The target is a bacterial thioesterase, an enzyme of the kind that hydrolyses thioester bonds. Its binding site combines exposed strand edges, which offer backbone hydrogen bonds, with neighbouring helices bearing both hydrophobic and charged side chains.

Target sequence: MFRHGQCDPAGIVYTPKFFDVFNQVVEAWFCERLGIDYYEIIGPRRTGLGYASVGATFFSPCMMGDEIDVFVTVAAIGSKSYQLQLHALKGGSEALRGNLTTVTTCLKEHRAIGIPEDIKAALAAYAELSN

Starting minibinder, 86 residues: MKIRMVARPEAIEYYRRRVARGGPDAKEIRRALRHLERIKGPPADELDVDEFDLGDYDIEVTIDVEYDEDAGAWKVTQYIRPRPPQ

Modelled complex:
Amino acid sequence: MFRHGQCDPAGIVYTPKFFDVFNQVVEAWFCERLGIDYYEIIGPRRTGLGYASVGATFFSPCMMGDEIDVFVTVAAIGSKSYQLQLHALKGGSEALRGNLTTVTTCLKEHRAIGIPEDIKAALAAYAELSN
Amino acid sequence: MKIRMVARPEAIEYYRRRVARGGPDAKEIRRALRHLERIKGPPADELDVDEFDLGDYDIEVTIDVEYDEDAGAWKVTQYIRPRPPQ
């Protein structure tokens, strides 16, 4: 988890704001759209939802004070991973698109595991909206 | 910055125009459009994302964008650094 005040002197691309925004959107999306408590997964269930890769495409700038509408689509569901796209719109046009690949892991053993069945079913049901 | 997890009619029209125009991200655009056309029910609640005030801090964002034809995908690297004082 990136925290306020973290610096990257090597020029590696990340910012607390955008990556933290991605994380907060995904956490809320699990609850509000999948009906699954994100913190139950990473807490008592000891299942990690960490990113194997994070990418972003910026079509236009987003500034402090902007109102951004976001929706999520499922681009792929694998056996131990899935890929989400976040579409962020400003003024009715896409300003930012996130590409997030998540690998499900066992937090006790720190290794990849199959996507838990309730999560996989919820992802599949949600993905049908894009079919 | 305020984030709302909502899809509005204007978004549908935007993606329809993008489908008609085509381009290297046509698959993603069509997926987004199909999704928006199938969402039912009222908009979701507004998401209040933690905002930070950049304050007196100017930021430069440098973005490398490359289309990898072999992979059929965009590759993006983002660099964020403080803007030098003027």

All structures and effects on binding described here come from computation rather than measurement. At the start, the binder's first strand pairs with target I68 and V70, while its helices gather around target F71.

## Design 1: Y15F/R38Q

Consider Y15F/R38Q, which is predicted to worsen binding greatly. Binder Y15, in the first helix, rests on target F71 and hydrogen-bonds to H87 and E94. Binder R38, in the second helix, reaches the target backbone at E128 and N131. Phenylalanine lacks the hydroxyl, and glutamine is shorter and uncharged. Either loss could explain why the variant cannot be placed reliably.

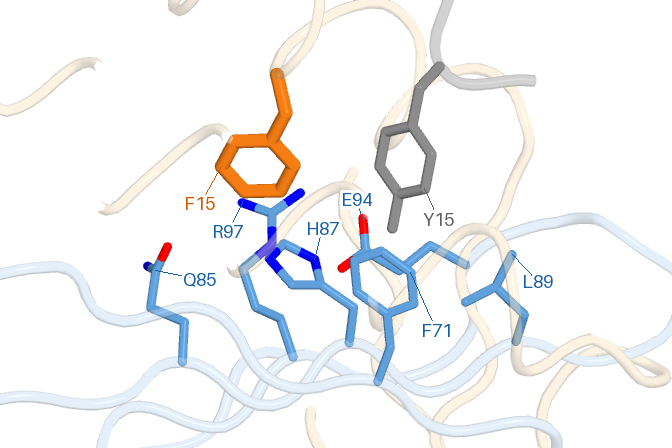
Y15F overlaid on the earlier pose near target F71, H87 and E94, with the old side chain gray, the new one orange and target residues blue. Each close-up shows one of several predicted models, with close polar atoms joined by dashes; the discussion ignores those that don't recur across predictions.

## Design 2: Y79D

Carrying Y79D, the binder is expected to be weaker than the running best, still the starting sequence. Binder Y79, in the fourth strand, has no consistent target partner, and the variant's placement is uncertain. The contacts do not explain the decline.

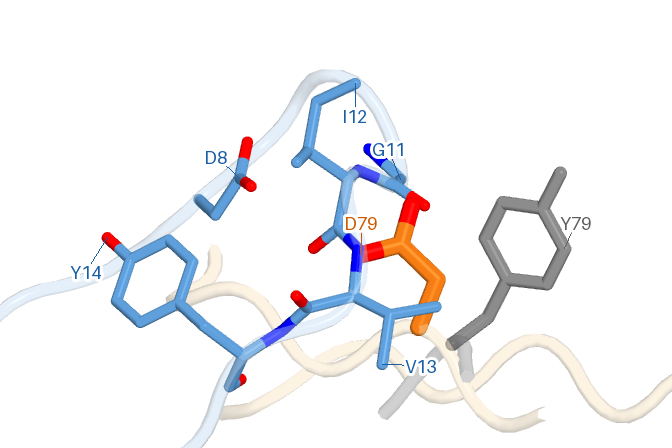
Y79D overlaid on the earlier pose near target D8, V13 and Y14.

## Design 3: L36R/T77S

Carrying L36R/T77S, the binder is modelled to bind far worse than the running best. Binder L36, in the second helix, lies against target F71, whereas binder T77, in the fourth strand, makes no lasting contact. No clear binding mode emerges. Putting a charge into hydrophobic packing is the likelier cause, though neither replacement is tested alone.

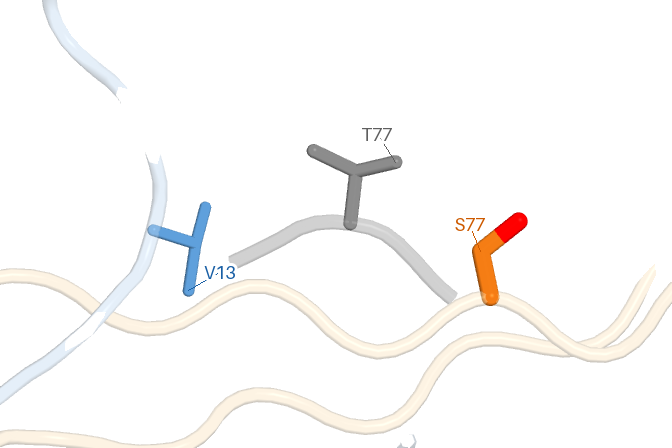
T77S overlaid on the earlier pose near target V13.

## Design 4: K2R/V49A

With K2R/V49A, the binder is expected to bind less tightly. Binder K2, in the first strand, bonds to target D66 and I68 through its backbone, as arginine could also do. Binder V49, in the second strand, meets target V21 and Q24. Alanine may leave that patch underfilled, but the modelled complex is too uncertain to confirm this.

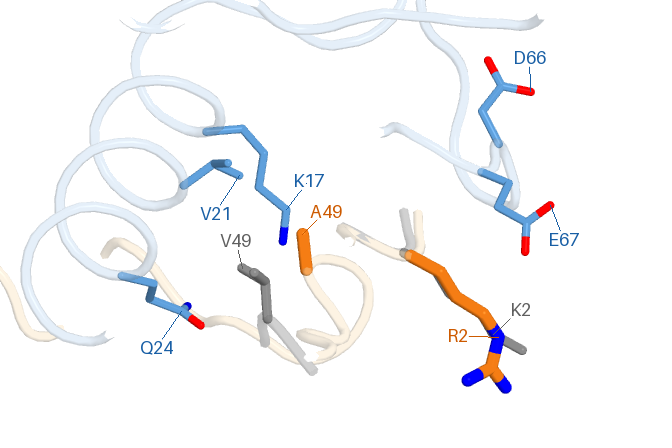
K2R and V49A with target V21, Q24, D66 and E67.

## Design 5: R4T/R34Y

In the R4T/R34Y variant, the predicted interaction is greatly weakened. Binder R4 supplements first-strand pairing with salt bridges to target E67 and D69. Binder R34, in the second helix, hydrogen-bonds to the backbone of target S130. The variant has no dependable pose, plausibly because neither replacement reproduces arginine's charge and flexible reach.

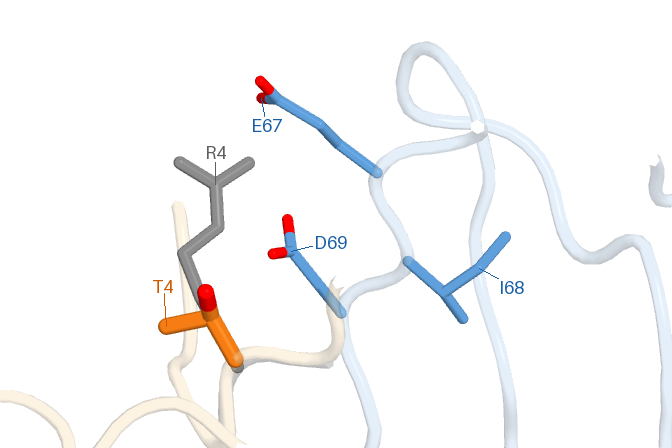
R4T with target E67, I68 and D69.

## Design 6: Y14N/R34L

Consider Y14N/R34L, which sharply worsens computed binding. Binder Y14, in the first helix, covers target S93 and E94, and asparagine offers much less surface. Leucine's side chain cannot supply the hydrogen bond from binder R34 to target S130. Either change may contribute, and the binder's position is left unresolved.

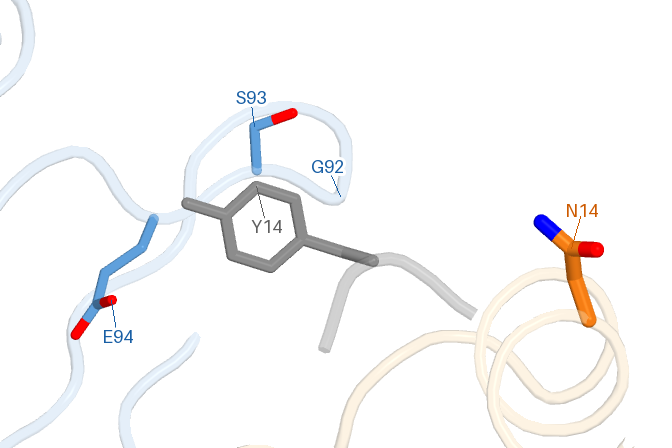
Y14N overlaid on the earlier pose near target G92, S93 and E94.

## Design 7: E51V/Q78F

Carrying E51V/Q78F, the binder is predicted to be stronger than the running best. Neither original residue engages the target steadily. Now binder V51, in a loop, touches target K17 and V21. Binder F78, in the fourth strand, nestles among target T15, F22, V54, G55 and A56, and pairs its backbone with V54. Exchanging polar side chains for hydrophobic ones appears to extend the interface. Both replacements are carried forward.

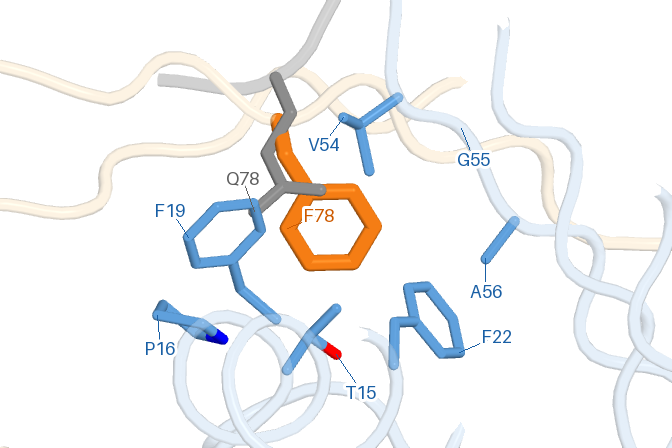
Q78F, with the old binder overlaid on the new pose, among target T15, F22, V54 and A56.

## Design 8: D45I

Carrying D45I, the binder is modelled to bind much like the running best. Binder D45, in the second strand, forms a salt bridge with target R33 but sits near the negatively charged E32. Isoleucine rests against both. Lost attraction may offset the added packing and relieved repulsion, and the replacement is not kept.

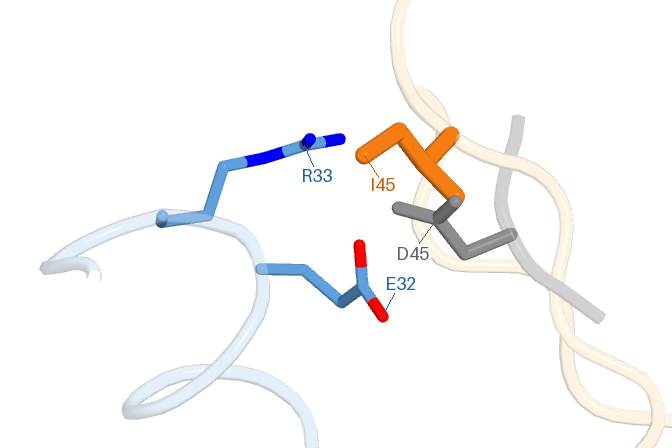
D45I with target E32 and R33.

## Design 9: V51Y

With V51Y, the binder is expected to bind much less tightly. The loop valine fits against target K17 and V21, whereas the tyrosine variant finds no convincing placement. The aromatic ring may be too bulky for this position.

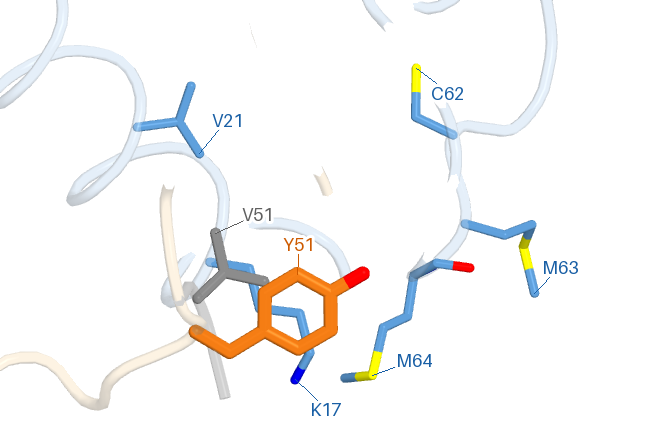
V51Y with target K17, V21 and M64.

## Design 10: A32P/V51N

In the A32P/V51N variant, the computed interaction is severely weakened. Binder A32 sits against target F71 and H87, and proline probably distorts the second helix there. Asparagine also makes the binder's contact with target V21 polar. The pose is unreliable, and the two effects cannot be separated.

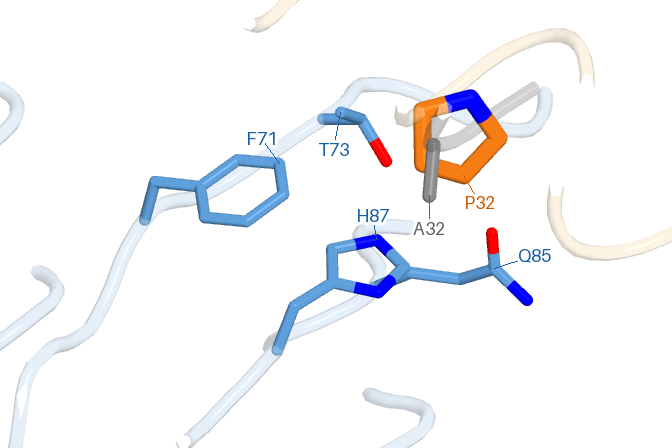
A32P with target F71, T73, Q85 and H87.

## Design 11: P42W

Consider P42W, which is predicted to improve binding. The binder's loop proline has no regular partner, but tryptophan reaches target R33 and L129. Its broad ring suits both the flat face of arginine and the hydrocarbon of leucine. This gain apparently outweighs losses elsewhere, including contacts with target H87. P42W joins the running best.

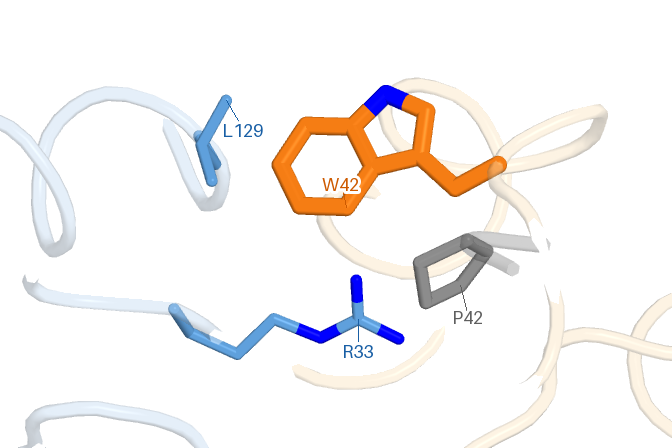
P42W with target R33 and L129.

## Design 12: E28D/R31M

Carrying E28D/R31M, the binder is predicted to be little different from the running best. In the binder's second helix, the shorter D28 keeps a hydrogen bond to target Q85 but loses the salt bridge to R97. Binder M31 still touches target S130 but gives up T73, A75 and Q85. These contacts seem dispensable here, and the running best stands.

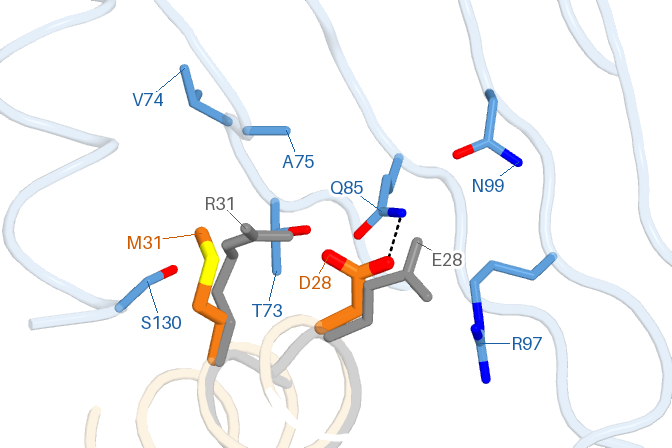
E28D and R31M with target T73, Q85, R97 and S130.

## Design 13: H35N/I63A

Carrying H35N/I63A, the binder is computed to bind like the running best. Binder H35, in the second helix, lies against target F71 and hydrogen-bonds to V72, Y126 and S130. Asparagine only touches target T73 and makes a backbone bond to L129. In the binder's third strand, A63 loses contact with target T15 and P16. Renewed hydrogen bonds from binder Y15 to target H87 and E94 may compensate. Neither replacement is retained.

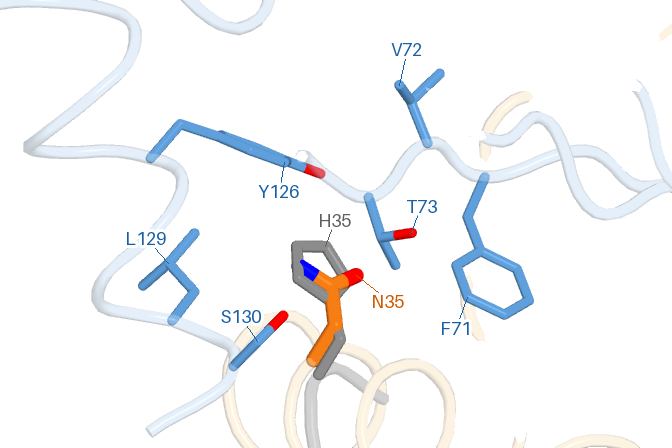
H35N with target F71, T73, Y126 and L129.

## Design 14: W74Y/F78I

With W74Y/F78I, the binder is expected to bind far less tightly. Both fourth-strand positions keep their backbone bonds, to target F58 and V54 respectively. However, binder Y74 loses tryptophan's contacts with target C7, D8 and P9, and binder I78 no longer fills the patch around target F18, F19 and F22. Strand pairing seems insufficient without side-chain packing, although each replacement's share is unknown.

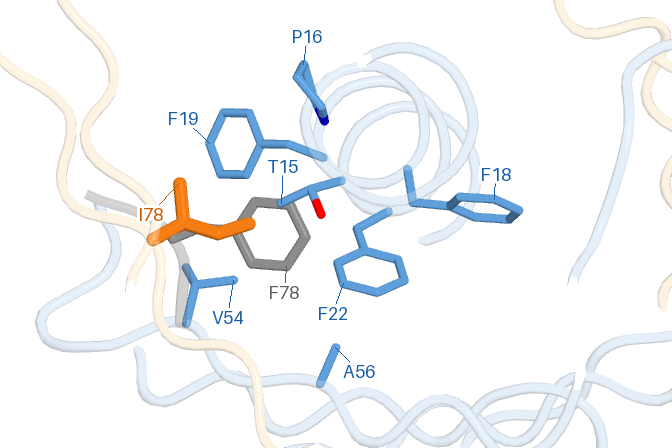
F78I with target F18, F19, F22 and V54.

## Design 15: Y79D

In the Y79D variant of the present running best, the predicted interaction is preserved. Neither tyrosine nor aspartate holds a contact with the target. The same replacement harmed the starting sequence, so the interface added since may buffer it. It is not carried forward.

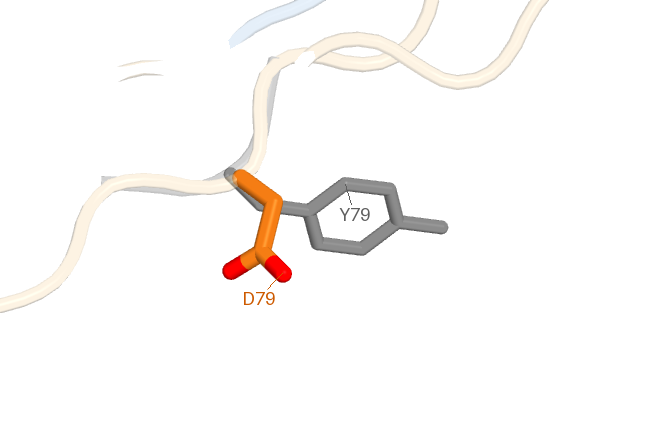
Y79D, with no target residue near enough to be drawn.

## Design 16: D45I/I59K

Consider D45I/I59K, which improves predicted binding. Binder I45 again trades charge interactions for packing against target E32 and R33. Binder K59, in the third strand, gives up contact with target F19, while binder Y15 and A32 regain contact with target H87. D45I alone was neutral in an earlier background, so neither replacement can take sole credit, and the contacts explain the gain only partly. Both are kept.

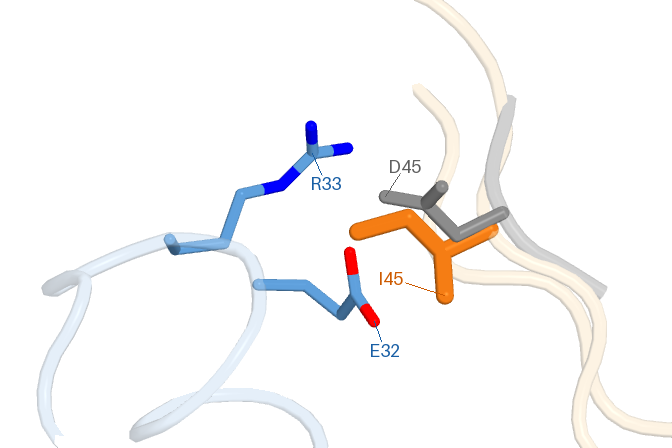
D45I beside target E32 and R33.

## What the target wants

The best design overall carries P42W/D45I/E51V/I59K/Q78F and is predicted to bind far better than the start, with a confidently modelled interface.

Final sequence: MKIRMVARPEAIEYYRRRVARGGPDAKEIRRALRHLERIKGWPAIELDVDVFDLGDYDKEVTIDVEYDEDAGAWKVTFYIRPRPPQ

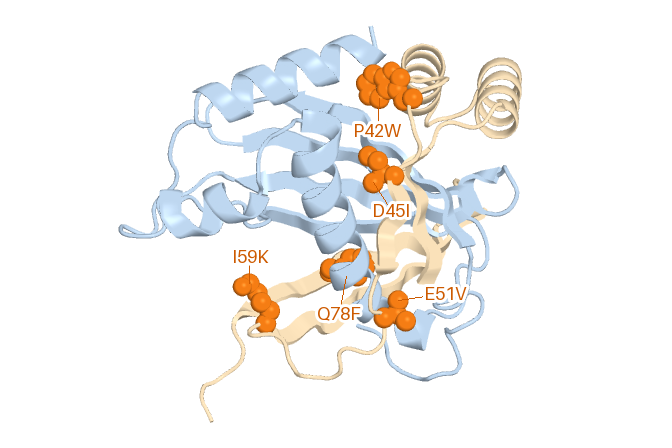
The final complex, with the target pale blue, the binder pale orange and side chains that differ from the start as orange spheres.

The predictions favor a binder that pairs with two target strand edges, at I68 to V70 and V54 to F58, and surrounds them with fitted side chains. Large aromatics suit binder positions 74 and 78, against target P9 and the phenylalanine-rich patch, and tryptophan suits position 42, against target R33 and L129. Compact hydrophobic residues suit binder positions 49 and 51, and isoleucine is accommodated at 45.

Evidence from paired replacements also favors keeping binder Y15, A32 and L36 around target F71, binder Y14 against target S93 and E94, and binder R4, R34 and R38 for acidic or backbone partners. Binder positions 28, 31, 35 and 63 appear more tolerant despite their contacts. The predictions argue against tyrosine at binder position 51 and, less directly, against a polar residue there, proline in the second helix, charge at 36 and smaller side chains at 74 and 78.